Interviewer: The target is the bacterial addiction module toxin RelE, with this sequence: MITYDLTTHADRQLRKLPIDLQRRIIKKIKFYIATDNPLYFADSIKGEAGKIYRFRIGNWRVICDWIDKNGGHIQILNIKPRPHAY

The starting minibinder is: QPLYTDADLKEIASFYRDVDDLAYEAAAEHGDEALAALFEEFLATVRDFFRAVKRGDDALSNELAARIIELLQELIGYGIIESYPSSFGARQ

Modelled complex:
């Protein structure tokens, strides 16, 4: 079963958001996990070891580690607004 | 041979994200309970579709794909979307 948690940094970022947005972000992460195929809903970002993913949720980006053991684990690292500079 | 390719599933997931963003904005602005219920059923059906495909349950995958099409057509009726990709739909 795929699990998730947040780093202390990501949890602090989440708690600063309006409560309805906190609920939406967590609800969407749980939804992606519930599909049993969460990475289909993420963009791959090349990091060290190549296991960094980004979920787009409205105007917010949720940056995660994917830990490939015992069915998978998503660790939320950062919750950032959409970048405006391209 | 898998019923849906990786490319099919990626296109379906990408379109779902677009619909979800539109649905969230519409529900937040208007408070339309019928539209909110439609989106909730769409989300649940997509969840169950991906799970069925991963399990190799072709009969259930096709049943859920057909239901997704019905829900997408209701969303077209609301004017939320105009069309959907050909990757949706039941397979043999």
């Amino acid at each position: 079963m795929i699990t998730y948690d947040l780093t202390t940094h990501a949890d602090r970022q989440l708690r600063k958001l309006p409560i309805d947005l906190q609920r939406r972000i967590i609800k969407k992460i749980k939804f992606y996990i519930a599909t049993d195929n969460p990475l289909y809903f993420a963009d791959s970002i090349k990091g060290e070891a190549g296991k960094i993913y980004r979920f787009r949720i409205g105007n917010w980006r949720v940056i995660c580690d994917w830990i490939d053991k015992n069915g998978g684990h998503i660790q939320i690292l950062n919750i950032k607004p959409r970048p405006h500079a391209y | 041979q898998p019923l849906y390719t990786d490319a099919d599933l990626k296109e379906i997931a990408s379109f779902y994200r677009d619909v979800d963003d539109l649905a969230y904005e519409a529900a937040a602005e208007h408070g339309d309970e019928a539209l909110a219920a439609l989106f909730e059923e769409f989300l649940a059906t997509v969840r169950d579709f991906f799970r069925a495909v991963k399990r190799g349950d072709d009969a259930l995958s096709n049943e859920l794909a057909a239901r997704i099409i019905e829900l997408l057509q209701e969303l077209i009726g609301y004017g939320i979307i105009e069309s959907y990709p050909s990757s949706f739909g039941a397979r043999q």

Designer: All structures and outcomes here are computed predictions, not experimental measurements.

Interviewer: The first mutant changes the binder's lysine 54 to asparagine, in helix 2. The lysine lies against the target's Asp36 and Asn37, with a salt bridge to Asp36 and a hydrogen bond to its backbone. Does the mutation impair binding?

Designer: Yes, predicted binding is impaired. Asn54 hydrogen-bonds to Asn37 but loses Asp36, which pairs with the binder's Arg51 instead, and the binder's Phe50 loses its hold on Asn37. A short, neutral side chain probably anchors this target loop less well. The starting design remains our template, the best so far.

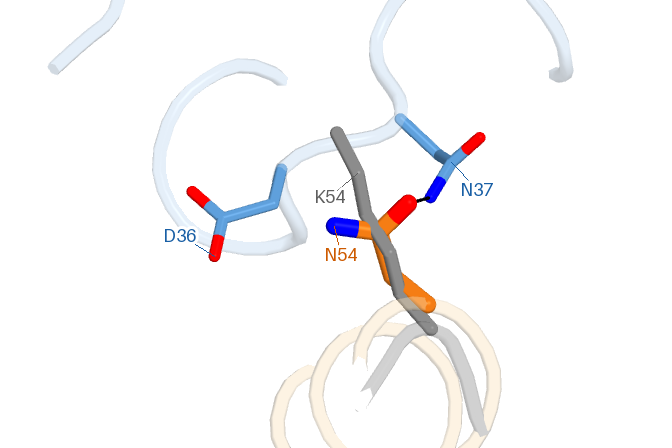
Lysine 54 to asparagine, with the old side chain gray, the new one orange, and the target's Asp36 and Asn37 blue. The close-ups each come from a single predicted structure, whose polar contacts are dashed; the description keeps to bonds found in a majority of the models.

Interviewer: In helix 1, Lys10 rests on the target's Tyr40. After changing lysine 10 to isoleucine, does the binder attach better?

Designer: No, it is predicted to attach about as before. Isoleucine rests on the same ring, suggesting that this contact needs only a stretch of hydrocarbon. The template keeps lysine.

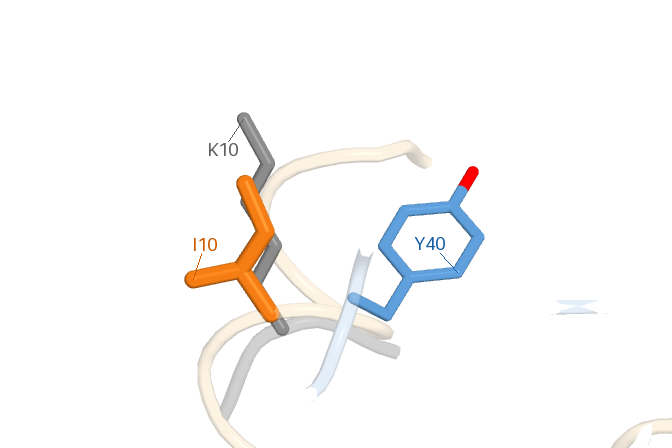
Lysine 10 to isoleucine, beside the target's Tyr40.

Interviewer: Tyr16, in helix 1, hydrogen-bonds to the target's Lys28 and touches its Phe31 and Phe41. Your verdict on tyrosine 16 to phenylalanine: tighter, looser or the same?

Designer: Tighter, by prediction, and this becomes the template. Phe16 has no stable target contact in this model. The binder's Arg51 gains a salt bridge to the target's Asp36, while its Asp20 loses one to the target's Arg24. The hydroxyl may have been poorly accommodated, but the contacts don't clearly explain the gain.

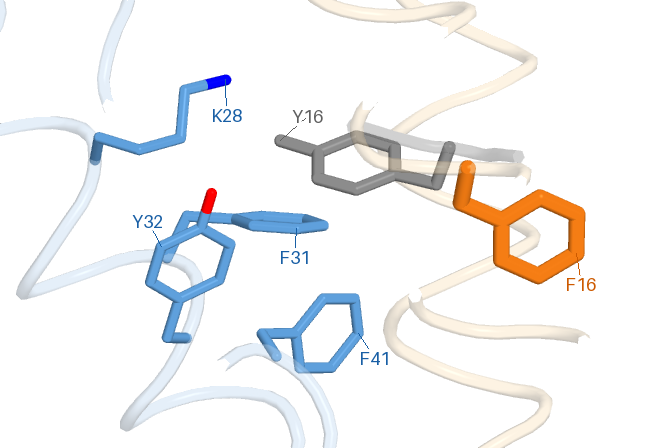
Tyrosine 16 to phenylalanine, with the target's Lys28, Phe31, Tyr32 and Phe41.

Interviewer: Ala13, in helix 1, sits against the target's Tyr40 and Phe41. True or false: alanine 13 to threonine would boost affinity.

Designer: False; predicted affinity falls sharply. Threonine touches both rings, but helix 2 loses contacts with the target's Phe31, Asp36 and Asn37. The space probably suits only a small side chain, and threonine is also less favorable in a helix. Alanine stays.

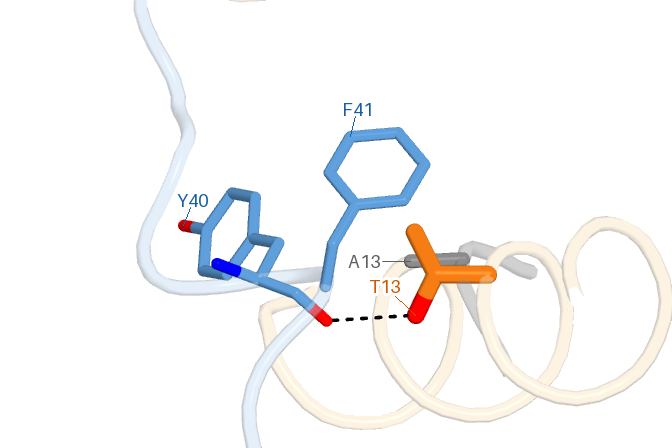
Alanine 13 to threonine, beside the target's Tyr40 and Phe41.

Interviewer: Arg17, in helix 1, touches the target's Phe41 and hydrogen-bonds to its backbone. It also pairs with the target's Asp43, but lies near the like charge of its Arg56. Does arginine 17 to lysine impair binding?

Designer: No; modelled binding is left intact. Lysine keeps both Phe41 interactions, without the Asp43 bridge or the closeness to Arg56. Losing an attraction and a repulsion together may roughly cancel out. The template is unchanged.

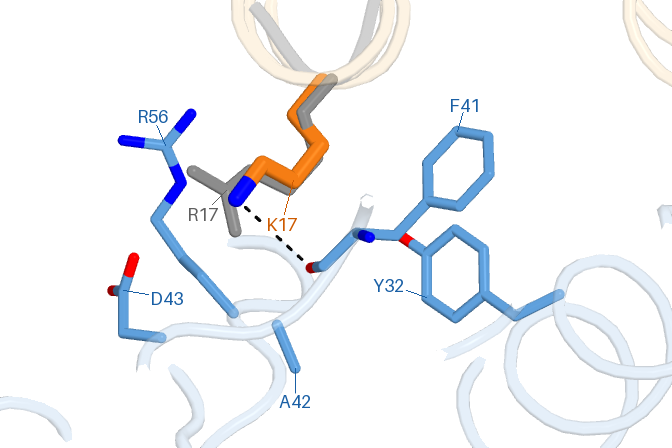
Arginine 17 to lysine, with the target's Tyr32, Phe41, Asp43 and Arg56.

Interviewer: Arg51, in helix 2, hydrogen-bonds to the backbone of the target's Ala34, lies along Thr35 and Asp36, and forms a salt bridge with the latter. After arginine 51 to tryptophan, does the binder attach better?

Designer: No, it is expected to attach less well. Tryptophan only grazes the target from Ala34 to Asn37, and the Asp36 bridge passes to the binder's Lys54. The rigid, bulky ring probably fits poorly where the target's helix turns into a loop. Arginine stays.

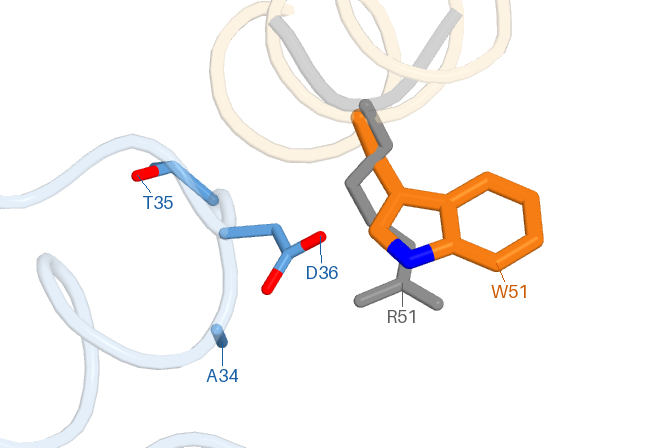
Arginine 51 to tryptophan, near the target's Ala34, Thr35 and Asp36.

Interviewer: Leu9, in helix 1, leans on the target's Tyr40. Is binding tighter, looser or the same with leucine 9 to valine?

Designer: Looser, in the prediction. Valine still reaches Tyr40, but the binder's Phe50 no longer lies against the target's Asn37. The shorter side chain may fill this space less well, so leucine stays.

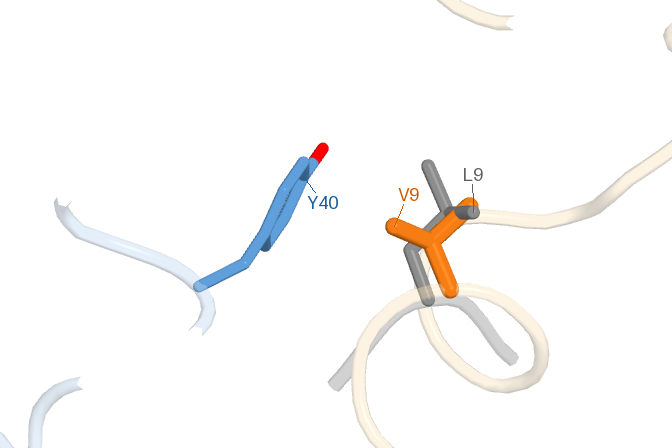
Leucine 9 to valine, beside the target's Tyr40.

Interviewer: Asp18, in helix 1, forms a salt bridge with the target's Arg56. What is the expected outcome of aspartate 18 to serine?

Designer: Likely comparable to the template, which stays as it is. Serine makes no lasting target contact. The bridge may be worth little, or changes elsewhere may compensate, as the binder's Lys54 replaces Arg51 in pairing with the target's Asp36.

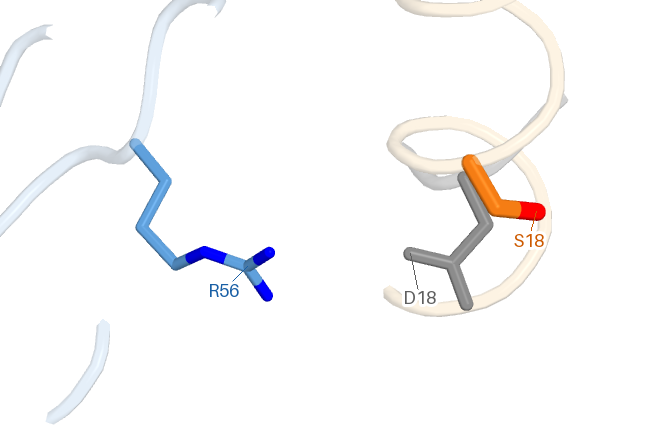
Aspartate 18 to serine, near the target's Arg56.

Interviewer: The template still has Arg17 by the target's Phe41, Asp43 and Arg56. True or false: arginine 17 to asparagine would boost affinity.

Designer: True, predicted affinity rises greatly, and this mutant becomes the template. Asn17 keeps the hydrogen bond to the Phe41 backbone and adds one to the target's Tyr32. The binder's Asp20 also regains its bridge to the target's Arg24. A compact, neutral, polar group probably suits this spot because it can hydrogen-bond without repelling Arg56.

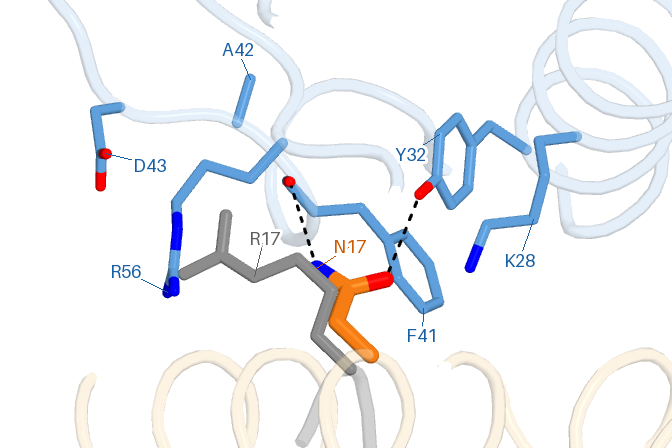
Arginine 17 to asparagine, with the target's Tyr32, Phe41, Asp43 and Arg56.

Interviewer: Back to the binder's Leu9, against the target's Tyr40. Does leucine 9 to tyrosine impair binding?

Designer: Yes, predicted binding is severely impaired. Tyrosine still touches Tyr40, but the binder's Phe16 comes away from the target's Phe31 and Phe41, and Asn17 loses its bond to the Phe41 backbone. The larger ring may displace helix 1. With valine also worse, leucine seems the best fit in size and shape, and it stays.

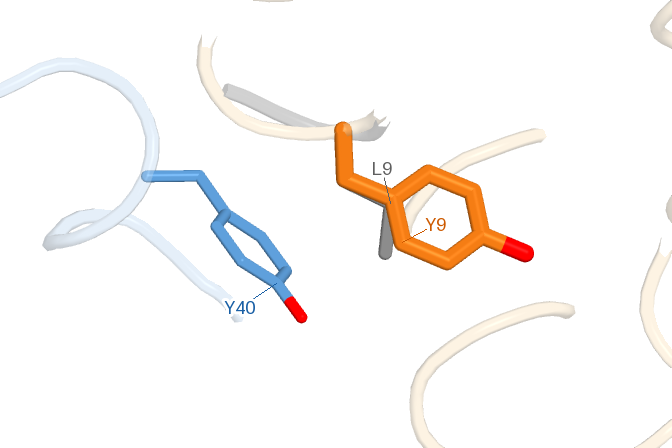
Leucine 9 to tyrosine, beside the target's Tyr40.

Interviewer: Arg47, in helix 2, stretches across the target's Phe31, Ala34 and Thr35. After arginine 47 to asparagine, does the binder attach better?

Designer: No, it is predicted to attach far less well, so arginine stays. Asparagine touches the same residues and even adds a hydrogen bond to the Thr35 backbone, so the contacts don't explain the drop. Arginine's long chain may cover the patch better or support the helix better.

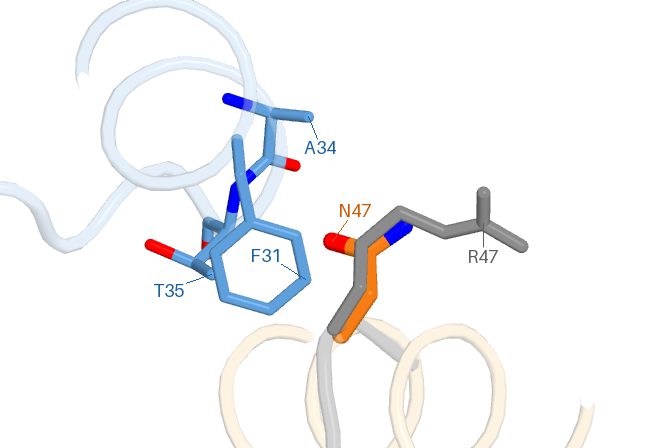
Arginine 47 to asparagine, with the target's Phe31, Ala34 and Thr35.

Interviewer: Tyr78, in helix 3, has no persistent contact with the target. Your verdict on tyrosine 78 to phenylalanine: tighter, looser or the same?

Designer: The same, as computed. Phenylalanine doesn't engage the target either, so the hydroxyl probably matters little to the interface. The template keeps tyrosine.

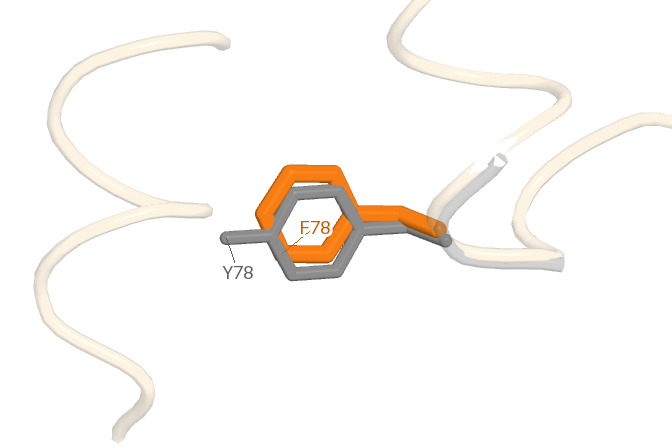
Tyrosine 78 to phenylalanine, with no target residue near enough to show.

Interviewer: The binder's Asn17 hydrogen-bonds to the target's Tyr32 and Phe41 backbone. What is the expected outcome of asparagine 17 to phenylalanine?

Designer: Likely much impaired relative to the template. The ring meets the target's Tyr32, Phe41 and Arg56 but makes neither hydrogen bond. The binder's Asp20, Asp21 and Lys54 lose contacts too. Removing the positive charge is apparently not enough; small size and polarity seem to matter as well. Asparagine stays.

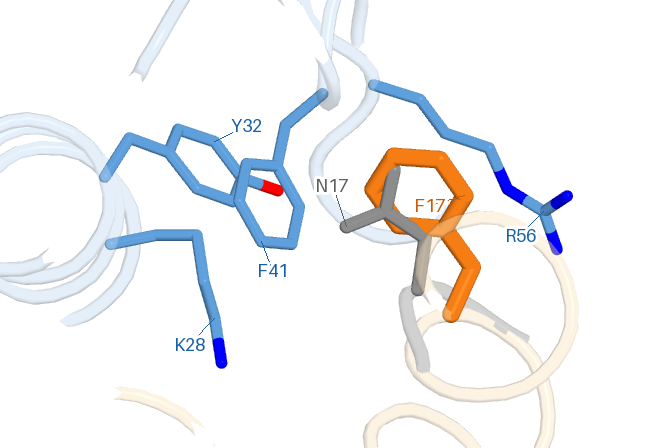
Asparagine 17 to phenylalanine, with the target's Lys28, Tyr32, Phe41 and Arg56.

Interviewer: Asp6, early in helix 1, touches the target's Tyr40 and hydrogen-bonds to it. True or false: aspartate 6 to phenylalanine would boost affinity.

Designer: False; predicted affinity goes down. Phenylalanine lies against Tyr40 without the hydrogen bond. The binder's Lys10 gains one to the Tyr40 backbone, but that apparently cannot replace a polar partner at position 6. Aspartate stays.

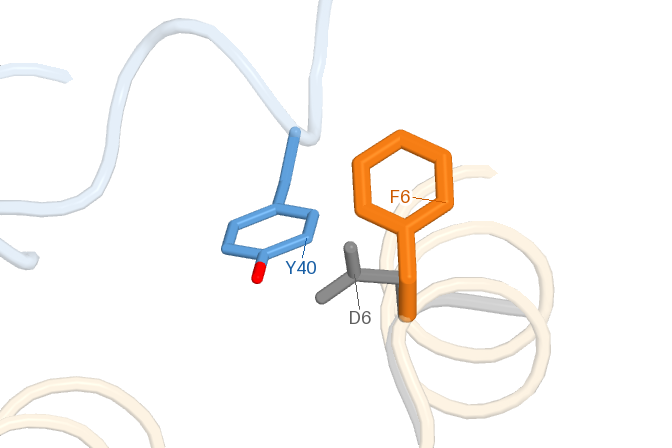
Aspartate 6 to phenylalanine, beside the target's Tyr40.

Interviewer: In the current template, Phe16 rests against the target's Phe31 and Phe41. Does phenylalanine 16 to glycine impair binding?

Designer: No; predicted binding is left intact. Glycine gives up those contacts, and the binder's Asn17 moves its backbone hydrogen bond from the target's Phe41 to Arg56. The ring seems dispensable, which suggests the earlier gain here came from removing tyrosine's hydroxyl. The template keeps Phe16.

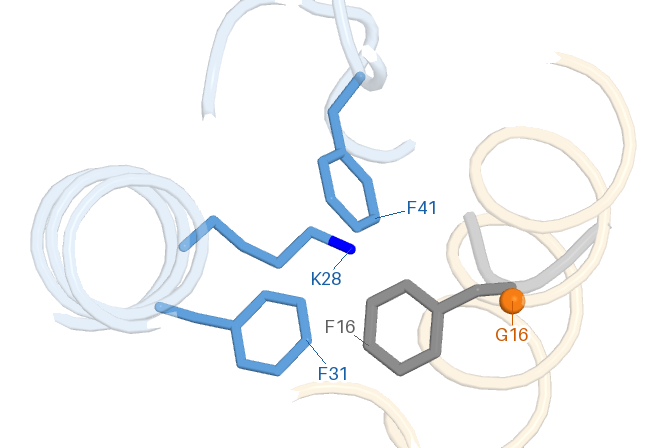
Phenylalanine 16 to glycine, with the target's Lys28, Phe31 and Phe41.

Interviewer: Phe39, in helix 2, makes no stable contact with the target. After phenylalanine 39 to aspartate, does the binder attach better?

Designer: Yes, it is predicted to attach better, and this becomes the template. Asp39 doesn't engage the target either, but helix 1 changes its contacts. Ser14 hydrogen-bonds to the target's Arg56, Asn17 settles against Tyr32 and trades the Phe41 backbone for that of Arg56, and Phe16 leaves the target's rings. The effect is presumably indirect, perhaps a shift in the helices or added attraction to a positively charged target surface.

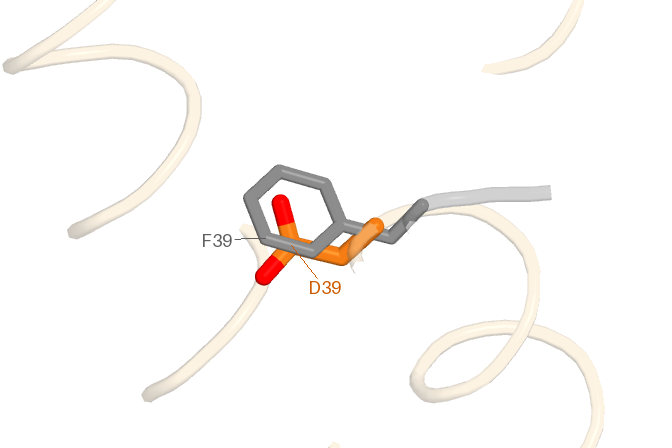
Phenylalanine 39 to aspartate, with no target residue near enough to show.

Interviewer: The binder's Arg51 now touches the target's Thr35 and hydrogen-bonds to its Ala34 backbone. Is binding tighter, looser or the same with arginine 51 to serine?

Designer: The same, by prediction. Ser51 hydrogen-bonds to the target's Asp36, and its backbone bonds to that of Thr35. A small polar residue seems able to substitute where tryptophan could not. The template keeps arginine.

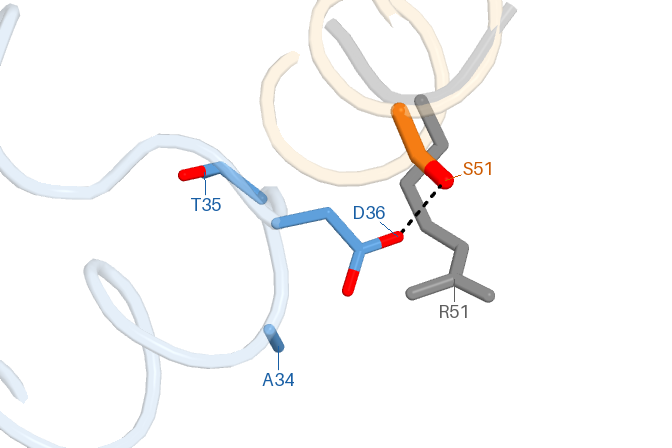
Arginine 51 to serine, near the target's Ala34, Thr35 and Asp36.

Interviewer: Which design comes out best overall?

Designer: The one combining tyrosine 16 to phenylalanine, arginine 17 to asparagine and phenylalanine 39 to aspartate. It is predicted to bind far better than the start, with a confidently modelled interface. Its sequence is: QPLYTDADLKEIASFFNDVDDLAYEAAAEHGDEALAALDEEFLATVRDFFRAVKRGDDALSNELAARIIELLQELIGYGIIESYPSSFGARQ

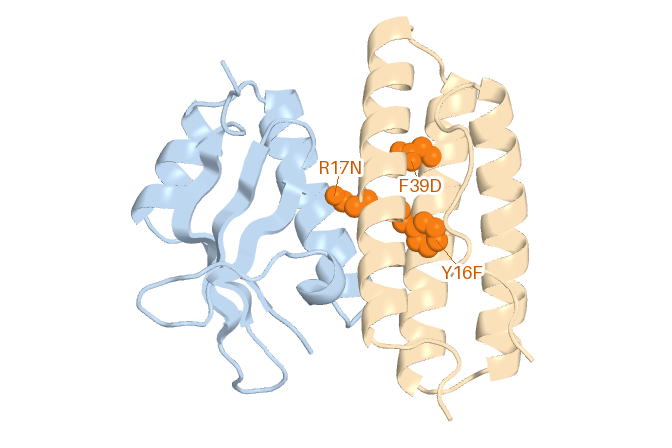
The final complex, with the target pale blue, the binder pale orange, and side chains that differ from the start as orange spheres.

Interviewer: What does this target want from a binder?

Designer: The predictions favor a close fit around the target's Tyr40 and Phe41, with a hydrogen-bonding aspartate at binder position 6, leucine at 9 and a small alanine at 13. They prefer compact, polar asparagine at 17, and phenylalanine over tyrosine at 16, where glycine does about as well. In helix 2, they favor the long Arg47 across the target's Phe31 and Ala34, Lys54 at its Asp36 loop, and aspartate at 39, outside the interface.

In the final model, the binder's Asp20 and Asp21 pair with the target's Arg24 and Lys28, and its Phe50 lies against the target's Thr35, Tyr40 and Phe41, though no mutant tests these positions. Binder positions 10, 18 and 78 tolerate the substitutions tried, and 51 accepts serine. The predictions argue against aromatic bulk at 6, 9, 17 and 51, threonine at 13, and shorter side chains at 9, 47 and 54.